# What does RsfS ask of a minibinder?

The target is ribosomal silencing factor RsfS, from bacteria.

Target sequence: MQGKALQDFVIDKIDDLKGQDIVTLDVKGKSSITDCMIICTGTSTRHVVSIANHVVQESRAAGLIPFGVEGENVADWVVVDLGDVIVHVMQEESRQLYELEKLWG

Starting binder, 79 residues: MKLVRIKIARGDEVQYITMFVMPDNKVLKGAFNNKLGLPDSLKDLNGISYEEAIEEIIKEVKEVGDDLTIEVKEADLNQ

Predicted starting complex, target first:
Amino acid sequence: MQGKALQDFVIDKIDDLKGQDIVTLDVKGKSSITDCMIICTGTSTRHVVSIANHVVQESRAAGLIPFGVEGENVADWVVVDLGDVIVHVMQEESRQLYELEKLWG
Amino acid sequence: MKLVRIKIARGDEVQYITMFVMPDNKVLKGAFNNKLGLPDSLKDLNGISYEEAIEEIIKEVKEVGDDLTIEVKEADLNQ
């Protein structure tokens, strides 16, 4: 599972757990490393971890082992690197502080 | 900002480190699953320069073994 199918899969898994304010940034023209970054907001550290873990577990069940996961301990910003898609699950405060959409848009 | 992905391999075993390099050349948030026995200190490269982060990664990989290979890819995401 890759490309657009992976993007749709990830969005569906974020929606499963009520992830907020989902933004997709297409970077295929800018990057040979990944196609897309997906950013969403969790309402608490537990919600952020739950969303990230759901994405990880469902990706593994579908046969896609993440390249890396980072940030689970503090859980203000968790990164799940799935290769073609990099997922950012963030608390609102961290999302506003770093403004990744502006840096990557 | 740059997206940097580092592929570290020993035979068929492959590990990735993913870093975001901010416009001020500092590393922010790296994604990392440890498959090859690399030290957990590589999870915490935030705030050092990109060059320092690469040097630390190379150093730690060499300490694990001479049979590991390293490949670095960069993408500049600011356009």
């Amino acid at each position: 599972m890759q490309g657009k199918a992976l993007q749709d899969f990830v969005i569906d898994k974020i929606d499963d757990l009520k992830g907020q304010d989902i933004v997709t940034l297409d970077v295929k023209g800018k990057s040979s490393i990944t196609d897309c970054m997906i950013i969403c907001t969790g309402t608490s550290t537990r919600h952020v971890v739950s969303i990230a873990n759901h994405v990880v577990q469902e990706s593994r069940a579908a046969g896609l082992i993440p390249f890396g996961v980072e940030g689970e301990n503090v859980a203000d910003w968790v990164v799940v690197d799935l290769g073609d898609v990099i997922v950012h699950v963030m608390q609102e405060e961290s999302r506003q502080l770093y403004e990744l959409e502006k840096l990557w848009g | 900002m740059k997206l940097v992905r580092i592929k570290i391999a020993r035979g068929d075993e492959v590990q990735y480190i993913t870093m975001f390099v901010m416009p001020d050349n500092k590393v922010l948030k790296g994604a990392f699953n440890n498959k090859l026995g690399l030290p957990d200190s590589l999870k915490d490269l935030n705030g050092i320069s990109y060059e320092e982060a690469i040097e630390e990664i190379i150093k730690e990989v060499k300490e694990v073994g001479d049979d590991l290979t390293i490949e670095v890819k960069e993408a500049d995401l600011n356009q």

Structures, contacts and effects on binding here are all computed by prediction models; they are plausible estimates, and nothing has been measured.

## 1. R5E + L77I

Imagine a version of this binder that differs from the best design so far, here the starting design, only by R5E + L77I. How would its affinity for the target compare?

Prediction: much lower affinity than the reference. In the starting design, the binder's R5, on the first strand, forms a salt bridge with the target's D81, hydrogen-bonds to the backbone of I33 and lies against I33 and F67. L77, in the C-terminal loop, touches V27 and W104. The variant has no reliably modelled placement, so its new contacts can't be read. A likely reason is charge: E5 would put a negative group near the negative D81. The two substitutions aren't separated, and the starting design stays in place.

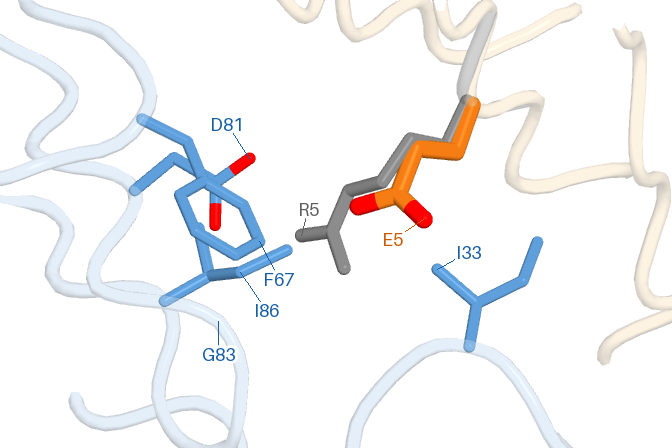
R5E, with the old side chain in gray, the new one in orange and target residues I33, F67, D81, G83 and I86 in blue, the variant laid onto the earlier design's pose. Only one of the repeated predictions is pictured each time, with dashes for its possible hydrogen bonds; a bond that most other predictions lack is treated as absent in the text.

## 2. A31V + Q79N

Is A31V + Q79N likely to be harmful to binding?

Prediction: no, likely beneficial. A31 sits on the binder's third strand and meets only G68 of the target. V31 reaches G68, V69, E70 and V79, probably because its larger nonpolar side chain covers more surface. At the C-terminal end, Q79 makes slight contact with K30, while N79 lies lightly near K30, K102, L103 and G105. M22 loses its contact with L103, so the change isn't all gain. Both substitutions are carried forward, though their shares of the credit are unknown.

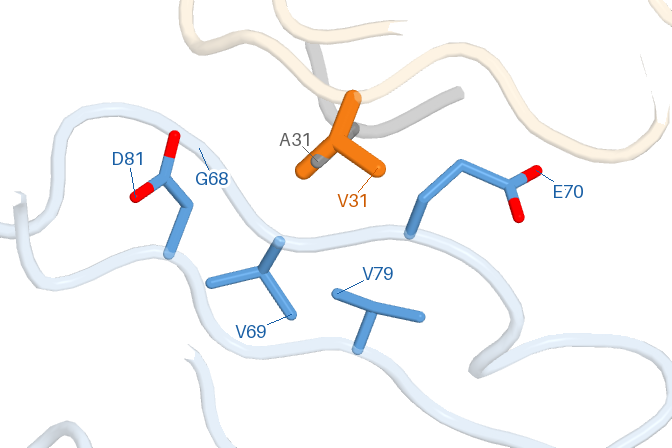
A31V beside target residues G68, V69, E70, V79 and D81.

## 3. L28E + F32A + L77M + N79L

Does the L28E + F32A + L77M + N79L variant lose affinity for the target?

Prediction: yes, affinity is lost. L28, on the third strand, rests against the target's W77 and Y98; E28 keeps only slight contact with them. That fits a charged side chain replacing a greasy one beside two aromatic residues. In the loop after the strand, A32 loses F32's light touch on V69. M77 still meets W104 and swaps K30 for V27 and S31, while L79 has no lasting contact. Four substitutions share the blame, and none is kept.

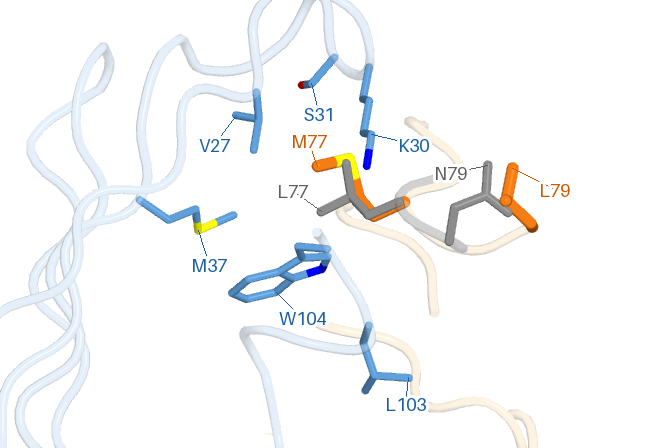
L77M and N79L near target residues V27, K30, S31, M37, L103 and W104.

## 4. Y16I + F32G + D76E + L77I

Y16I + F32G + D76E + L77I: keep or toss, binding-wise?

Prediction: toss; binding worsens. Y16, on the second strand, lies against the target's F67, and I16 still does. I16 lacks an aromatic ring, however, which may make it a poorer partner for F67. G32 loses a light contact with V69, E76 stays near K30 much as D76 does, and I77 keeps W104 while trading K30 for S31. Elsewhere, F20, M22 and A75 even gain contacts, so the contact map doesn't fully explain the loss. The best design so far is unchanged.

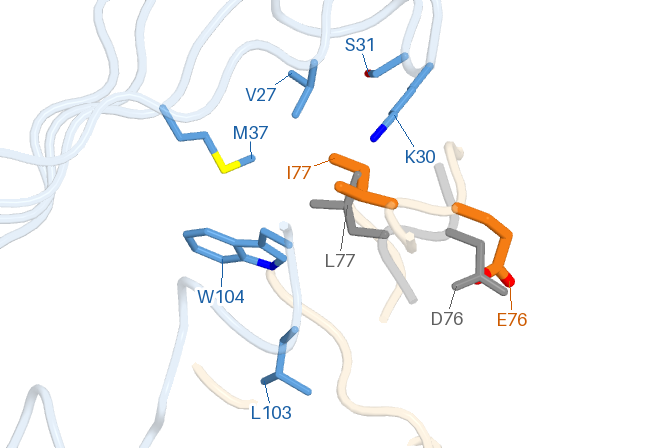
L77I and D76E near target residues V27, K30, S31, M37, L103 and W104.

## 5. N33I + L77T

How would you describe the impact of N33I + L77T on binding?

Prediction: positive, most likely. N33 is in the loop after the third strand. Its side chain hydrogen-bonds to the backbone of the target's P66, and its own backbone pairs with that of F67. I33 gives up the first bond, keeps the second, and lies against P66, F67 and G68. A nonpolar side chain plausibly suits this patch better. T77 still meets W104 and exchanges K30 for L103. Both substitutions are carried forward, with the gain belonging to the pair.

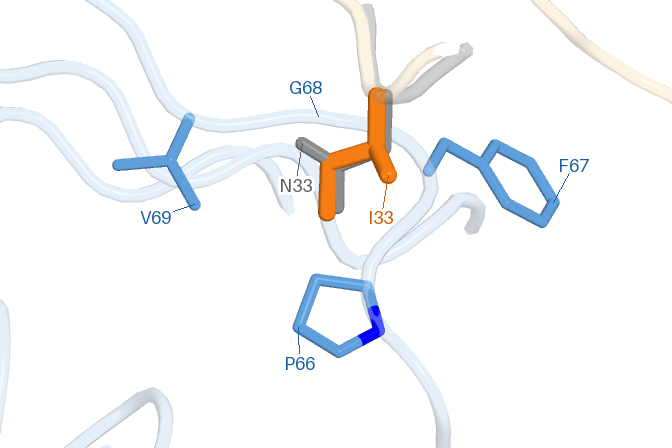
N33I beside target residues P66, F67, G68 and V69.

## 6. K43R + T77L

Imagine a version of this binder that differs from the best design so far only by K43R + T77L. How would its affinity for the target compare?

Prediction: lower affinity than the reference. This is a puzzle, because K43, on the helix, has no lasting contact, whereas R43 forms a salt bridge with the target's E70 and hydrogen-bonds to the backbone of V69. L77 keeps W104 but leaves L103. M1 also loses L100 and L103, and L3 loses W104. Those losses may outweigh the new salt bridge, but the contacts don't settle it. Neither substitution is adopted here.

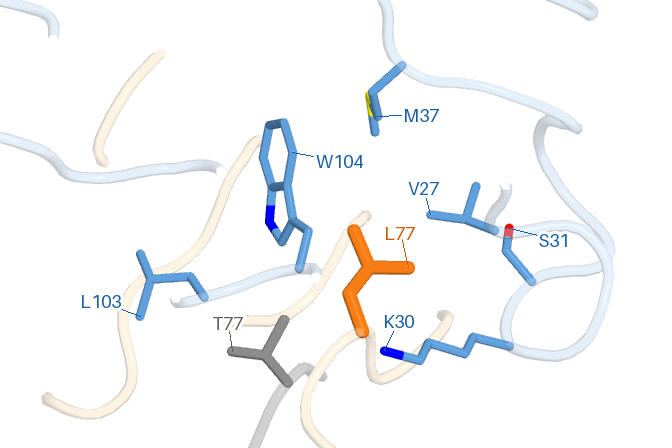
T77L near target residues V27, K30, S31, M37, L103 and W104.

## 7. K29L + G30K + V31Y + I33Y

Is K29L + G30K + V31Y + I33Y likely to be harmful to binding?

Prediction: yes, and severely so. These substitutions rewrite the third strand and the loop after it. K29 lies against the target's W77 and V79 and hydrogen-bonds to the backbone of W77; L29 has only a slight touch on E70. K30 gains E70 and V79, but Y31 loses most of V31's contact surface, and Y33 has no lasting contact where I33 covers P66, F67 and G68. The bulk of two tyrosines may be hard to fit here. The best design so far stands.

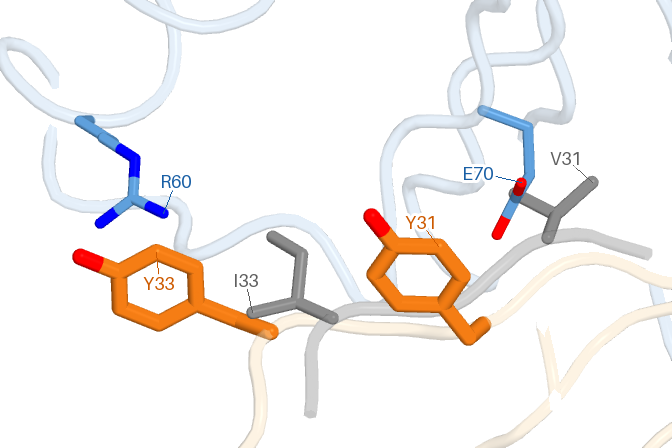
V31Y and I33Y near target residues R60 and E70, with the old binder laid onto the new pose.

## 8. L3Y + V31I

Does the L3Y + V31I variant lose affinity for the target?

Prediction: yes, a great deal is lost. Yet the substituted positions look well placed. On the first strand, L3 meets I33, I86 and W104 of the target; Y3 meets all three and adds T34. On the third strand, I31 touches the same four residues as V31. The visible losses are elsewhere: F20 leaves I86, and N46 drops a hydrogen bond to E70. These seem small beside so large a predicted drop, so the contacts leave it largely unexplained. Neither substitution is kept.

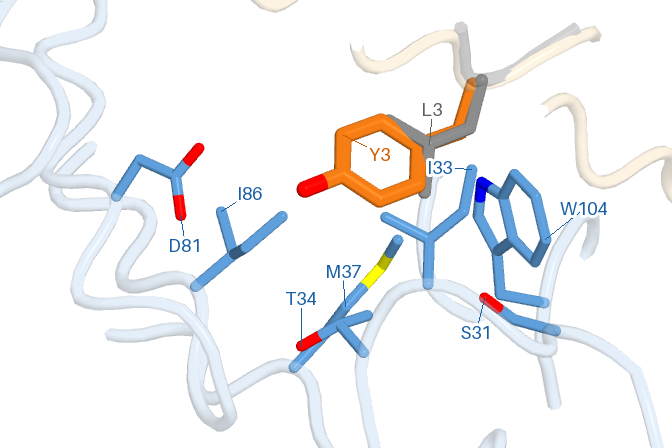
L3Y near target residues S31, I33, T34, M37, D81, I86 and W104.

## 9. G30V + D40E + K43R + T77L

G30V + D40E + K43R + T77L: keep or toss, binding-wise?

Prediction: keep; binding improves. K43R + T77L fares worse without company in trial 6, so the improvement appears to depend on G30V, D40E or both. Neither makes much contact: V30, on the third strand, only brushes the target's E70, and E40, on the helix, touches nothing steadily. R43 again pairs with E70, its opposite charge, and hydrogen-bonds to the backbone of V69. F20 gains W104, K29 gains E70 and I33 gains V69. All four substitutions are carried forward, which returns position 77 to its original leucine.

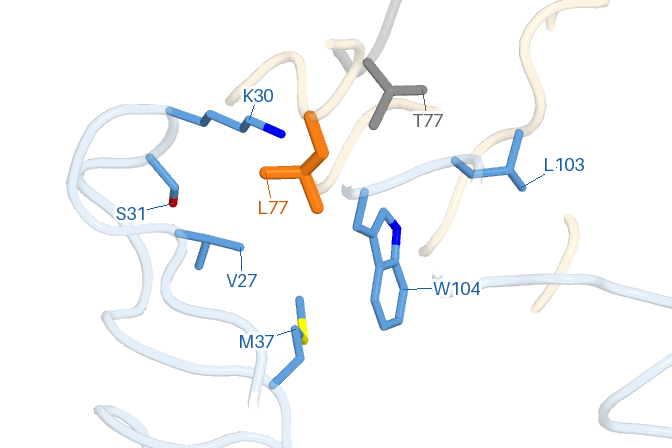
T77L near target residues V27, K30, S31, M37, L103 and W104.

## 10. Y16W + K29G

How would you describe the impact of Y16W + K29G on binding?

Prediction: strongly negative, most likely. W16 still lies against the target's F67, as Y16 does. The clearer change is on the third strand, where K29 contacts E70, W77 and V79 and hydrogen-bonds to the backbone of W77. G29 has no side chain to replace any of this, which probably contributes to the loss. F20 also leaves I86, while R5 gains a hydrogen bond to the backbone of G83. Neither substitution is adopted, and the pair doesn't show how W16 would do alone.

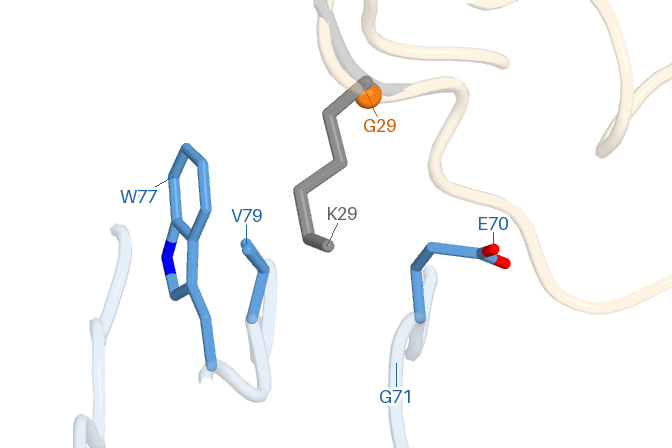
K29G beside target residues E70, G71, W77 and V79.

## 11. L3G + R5E + Y16M + E74W

Imagine a version of this binder that differs from the best design so far only by L3G + R5E + Y16M + E74W. How would its affinity for the target compare?

Prediction: far lower affinity than the reference. L3 covers the target's I33, T34 and I86, R5 bridges to D81, Y16 meets F67, and E74, on the fourth strand, lies lightly near I33. The model can't place the variant dependably, so no new contacts can be trusted. As in trial 1, E5 would bring like charge towards D81. The other three changes could also matter. The best design so far remains.

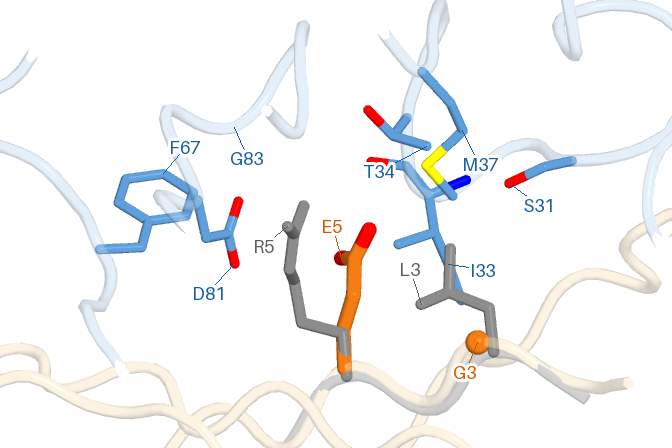
R5E and L3G near target residues S31, I33, T34, M37, F67, D81 and G83, the variant laid onto the earlier design's pose.

## 12. F20P + A75R

Is F20P + A75R likely to be harmful to binding?

Prediction: yes, likely very harmful. F20, on the second strand, lies against I86, H88 and W104 of the target, and P20 has no lasting contact. On the fourth strand, A75 touches S31; R75 instead reaches V27 and I33 and hydrogen-bonds to the backbone of V27. Those additions don't rescue the variant. Proline generally fits poorly within a strand, which may be part of the problem, though A75R isn't cleared. Both are dropped.

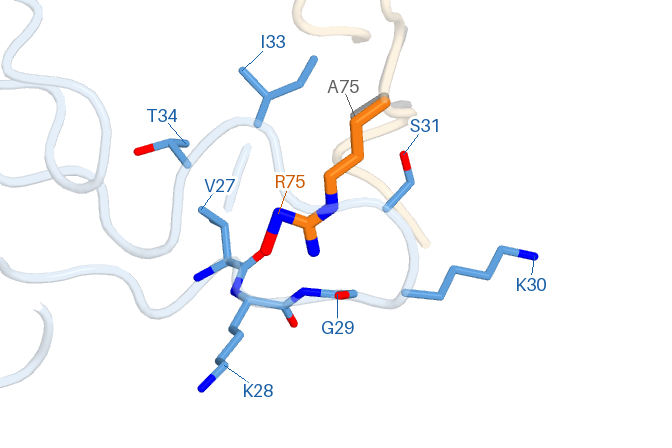
A75R near target residues V27, K28, G29, K30, S31, I33 and T34.

## 13. K35N + A75G

Does the K35N + A75G variant lose affinity for the target?

Prediction: yes, affinity is lost. K35, in a loop, has a slight contact with the target's I65, and N35 has none that lasts. A75 rests against S31, while G75, lacking a side chain, makes only light contact with S31 and I33. K73 gains S32, including a hydrogen bond to its backbone, but that doesn't offset the predicted loss. The lost contacts are small, so the explanation is tentative. The best design so far carries on unaltered.

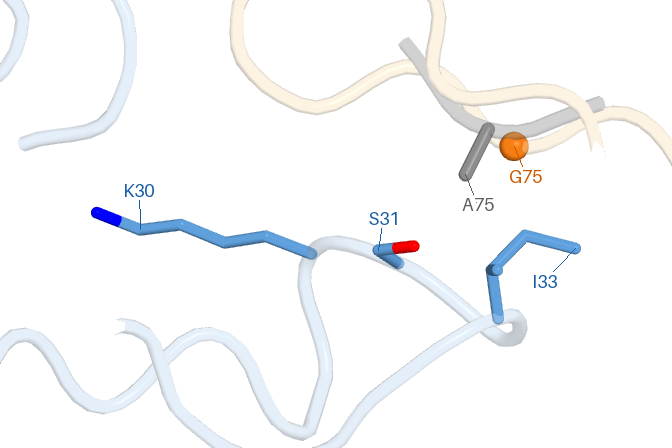
A75G beside target residues K30, S31 and I33.

## 14. F20E + E74I

F20E + E74I: keep or toss, binding-wise?

Prediction: either; binding is roughly unaffected. F20's contacts with I86, H88 and W104 of the target disappear, and E20 hydrogen-bonds to H88 instead. That polar contact may compensate for the lost packing. I74 stays lightly near I33, just as E74 does. P23 gains L103, while K29 loses E70. With no predicted advantage, the variant doesn't replace the best design so far. It does suggest that an aromatic residue at position 20 isn't strictly required.

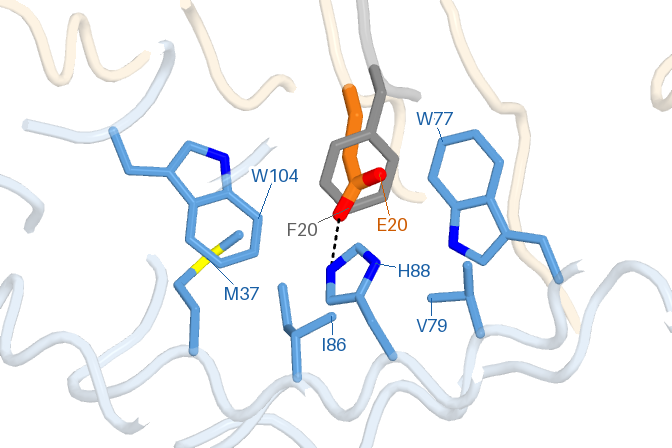
F20E near target residues M37, W77, V79, I86, H88 and W104.

## 15. L28V + V30N + R43T + D76E

How would you describe the impact of L28V + V30N + R43T + D76E on binding?

Prediction: strongly negative, most likely. V28 still meets the target's W77 and Y98, N30 still brushes E70, and E76 remains near K30. The marked change is on the helix: R43 has a salt bridge with E70 and a hydrogen bond to the backbone of V69, and T43 has no lasting contact. Losing that positive charge is a plausible cause, but the other substitutions travel with it. None is kept.

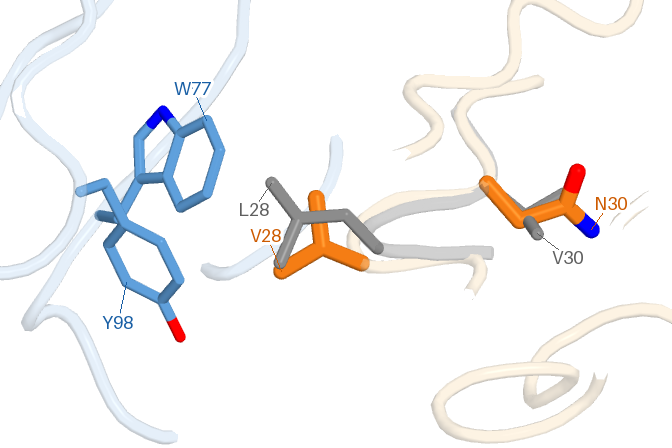
L28V and V30N near target residues W77 and Y98.

## 16. R5V + Y16L + M22R + V30K

Imagine a version of this binder that differs from the best design so far only by R5V + Y16L + M22R + V30K. How would its affinity for the target compare?

Prediction: far lower affinity than the reference. V5 can't form the salt bridge that R5 makes with the target's D81, since it carries no charge. That is a probable factor, but L16 also replaces the aromatic partner of F67, R22 replaces a nonpolar residue that meets L103, and K30 replaces a valine near E70. The variant's pose is too uncertain to read. The best design so far holds its place.

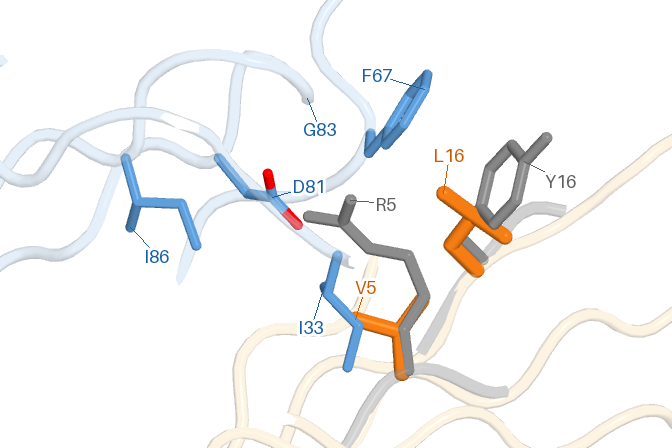
R5V and Y16L near target residues I33, F67, D81, G83 and I86, the variant laid onto the earlier design's pose.

## 17. L3I + T18I + I33V + N79D

Is L3I + T18I + I33V + N79D likely to be harmful to binding?

Prediction: yes, likely very harmful. T18, on the second strand, hydrogen-bonds to the target's D81; I18 has a nonpolar side chain and can only lie against D81 and I86. I3 keeps I33 but loses T34 and I86, gaining M37 and W104. V33 retains the backbone pairing with F67 yet gives up P66 and V69. D79 loses N79's light contacts. The loss of polar contact at D81 may matter, but no single change can be blamed. All four are discarded.

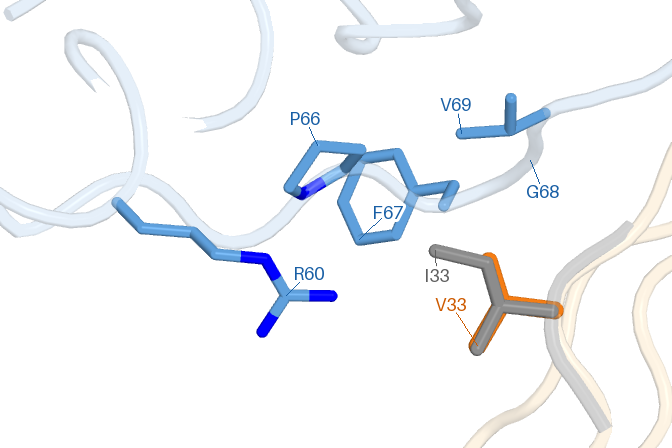
I33V beside target residues R60, P66, F67, G68 and V69.

## 18. Y16G + L77I

Does the Y16G + L77I variant lose affinity for the target?

Prediction: yes, and by a wide margin. Y16 lies against the target's F67, whereas G16 just grazes it, having no side chain to offer. I77 still meets W104, as L77 does, and N79 gains a hydrogen bond to the backbone of K102. The missing aromatic side chain is therefore the likelier cause, though L77I is never tested alone. The best design so far is retained.

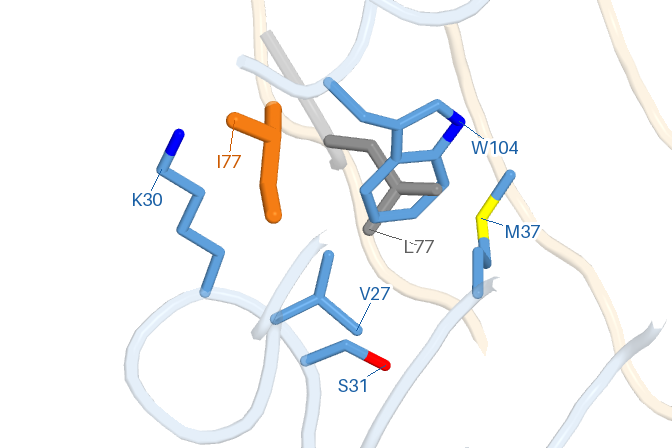
L77I near target residues V27, K30, S31, M37 and W104.

## 19. K29M + I33M + R43Y + N79S

K29M + I33M + R43Y + N79S: keep or toss, binding-wise?

Prediction: toss; binding worsens sharply. M29 still covers the target's E70, W77 and V79 but loses K29's hydrogen bond to the backbone of W77. M33 keeps the backbone pairing with F67 and drops its packing against F67 and V69. Y43 only brushes E70, and S79 has no steady contact. Losing the positive charges at 29 and 43, near E70, may be costly. None of these changes is adopted.

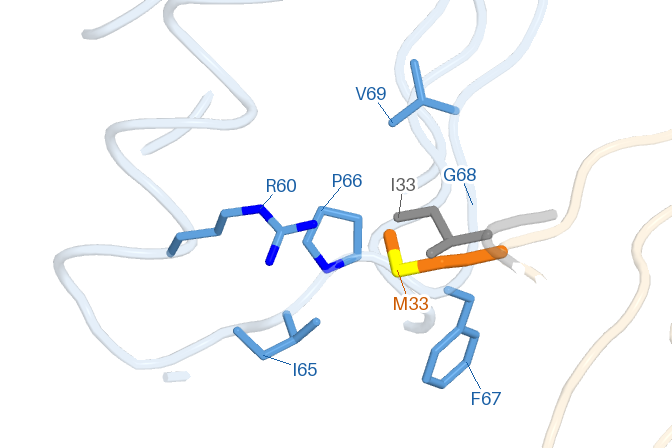
I33M beside target residues R60, I65, P66, F67, G68 and V69.

## What this target wants from a binder

The overall best is the design from trial 9, predicted to bind far better than the start. It carries G30V, A31V, N33I, D40E, K43R and Q79N.

Final binder: MKLVRIKIARGDEVQYITMFVMPDNKVLKVVFINKLGLPESLRDLNGISYEEAIEEIIKEVKEVGDDLTIEVKEADLNN

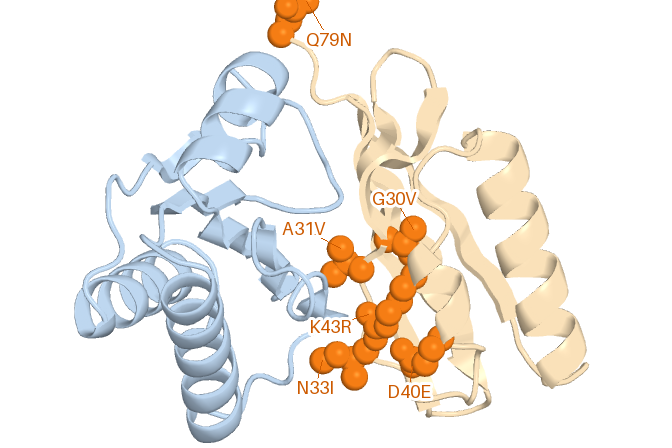
The whole final complex, with the target in pale blue, the binder in pale orange and the side chains that differ from the start as orange spheres.

The predictions favor a binder that matches both the charges and the greasy patches of RsfS. On the first strand, they favor arginine at 5, facing D81; glutamate and valine there both appear in variants with severe losses. Leucine at 3 is the best choice seen, beside I33, T34 and I86, although its replacements always come with other changes. On the second strand, they favor tyrosine at 16 against F67, and threonine at 18 for its hydrogen bond to D81. Position 20 is more forgiving: phenylalanine and glutamate look comparable in their settings, while proline appears only in a poor variant.

The third strand favors leucine at 28 by W77 and Y98, lysine at 29 by E70 and W77, and compact, nonpolar valine at 31. In the next loop, isoleucine at 33 suits P66, F67, G68 and V69 better than the alternatives tried. Arginine at 43 offers a charge partner for E70, but trial 6 warns that a new salt bridge doesn't guarantee a better prediction. Position 77 favors a residue that meets W104; leucine and threonine both occur in improved designs, so its preference is less settled.

What to avoid, on these predictions, is negative charge facing D81, loss of positive charge near E70, and glycine where a side chain covers the target. Most variants combine several substitutions, so these are leanings to test, not rules.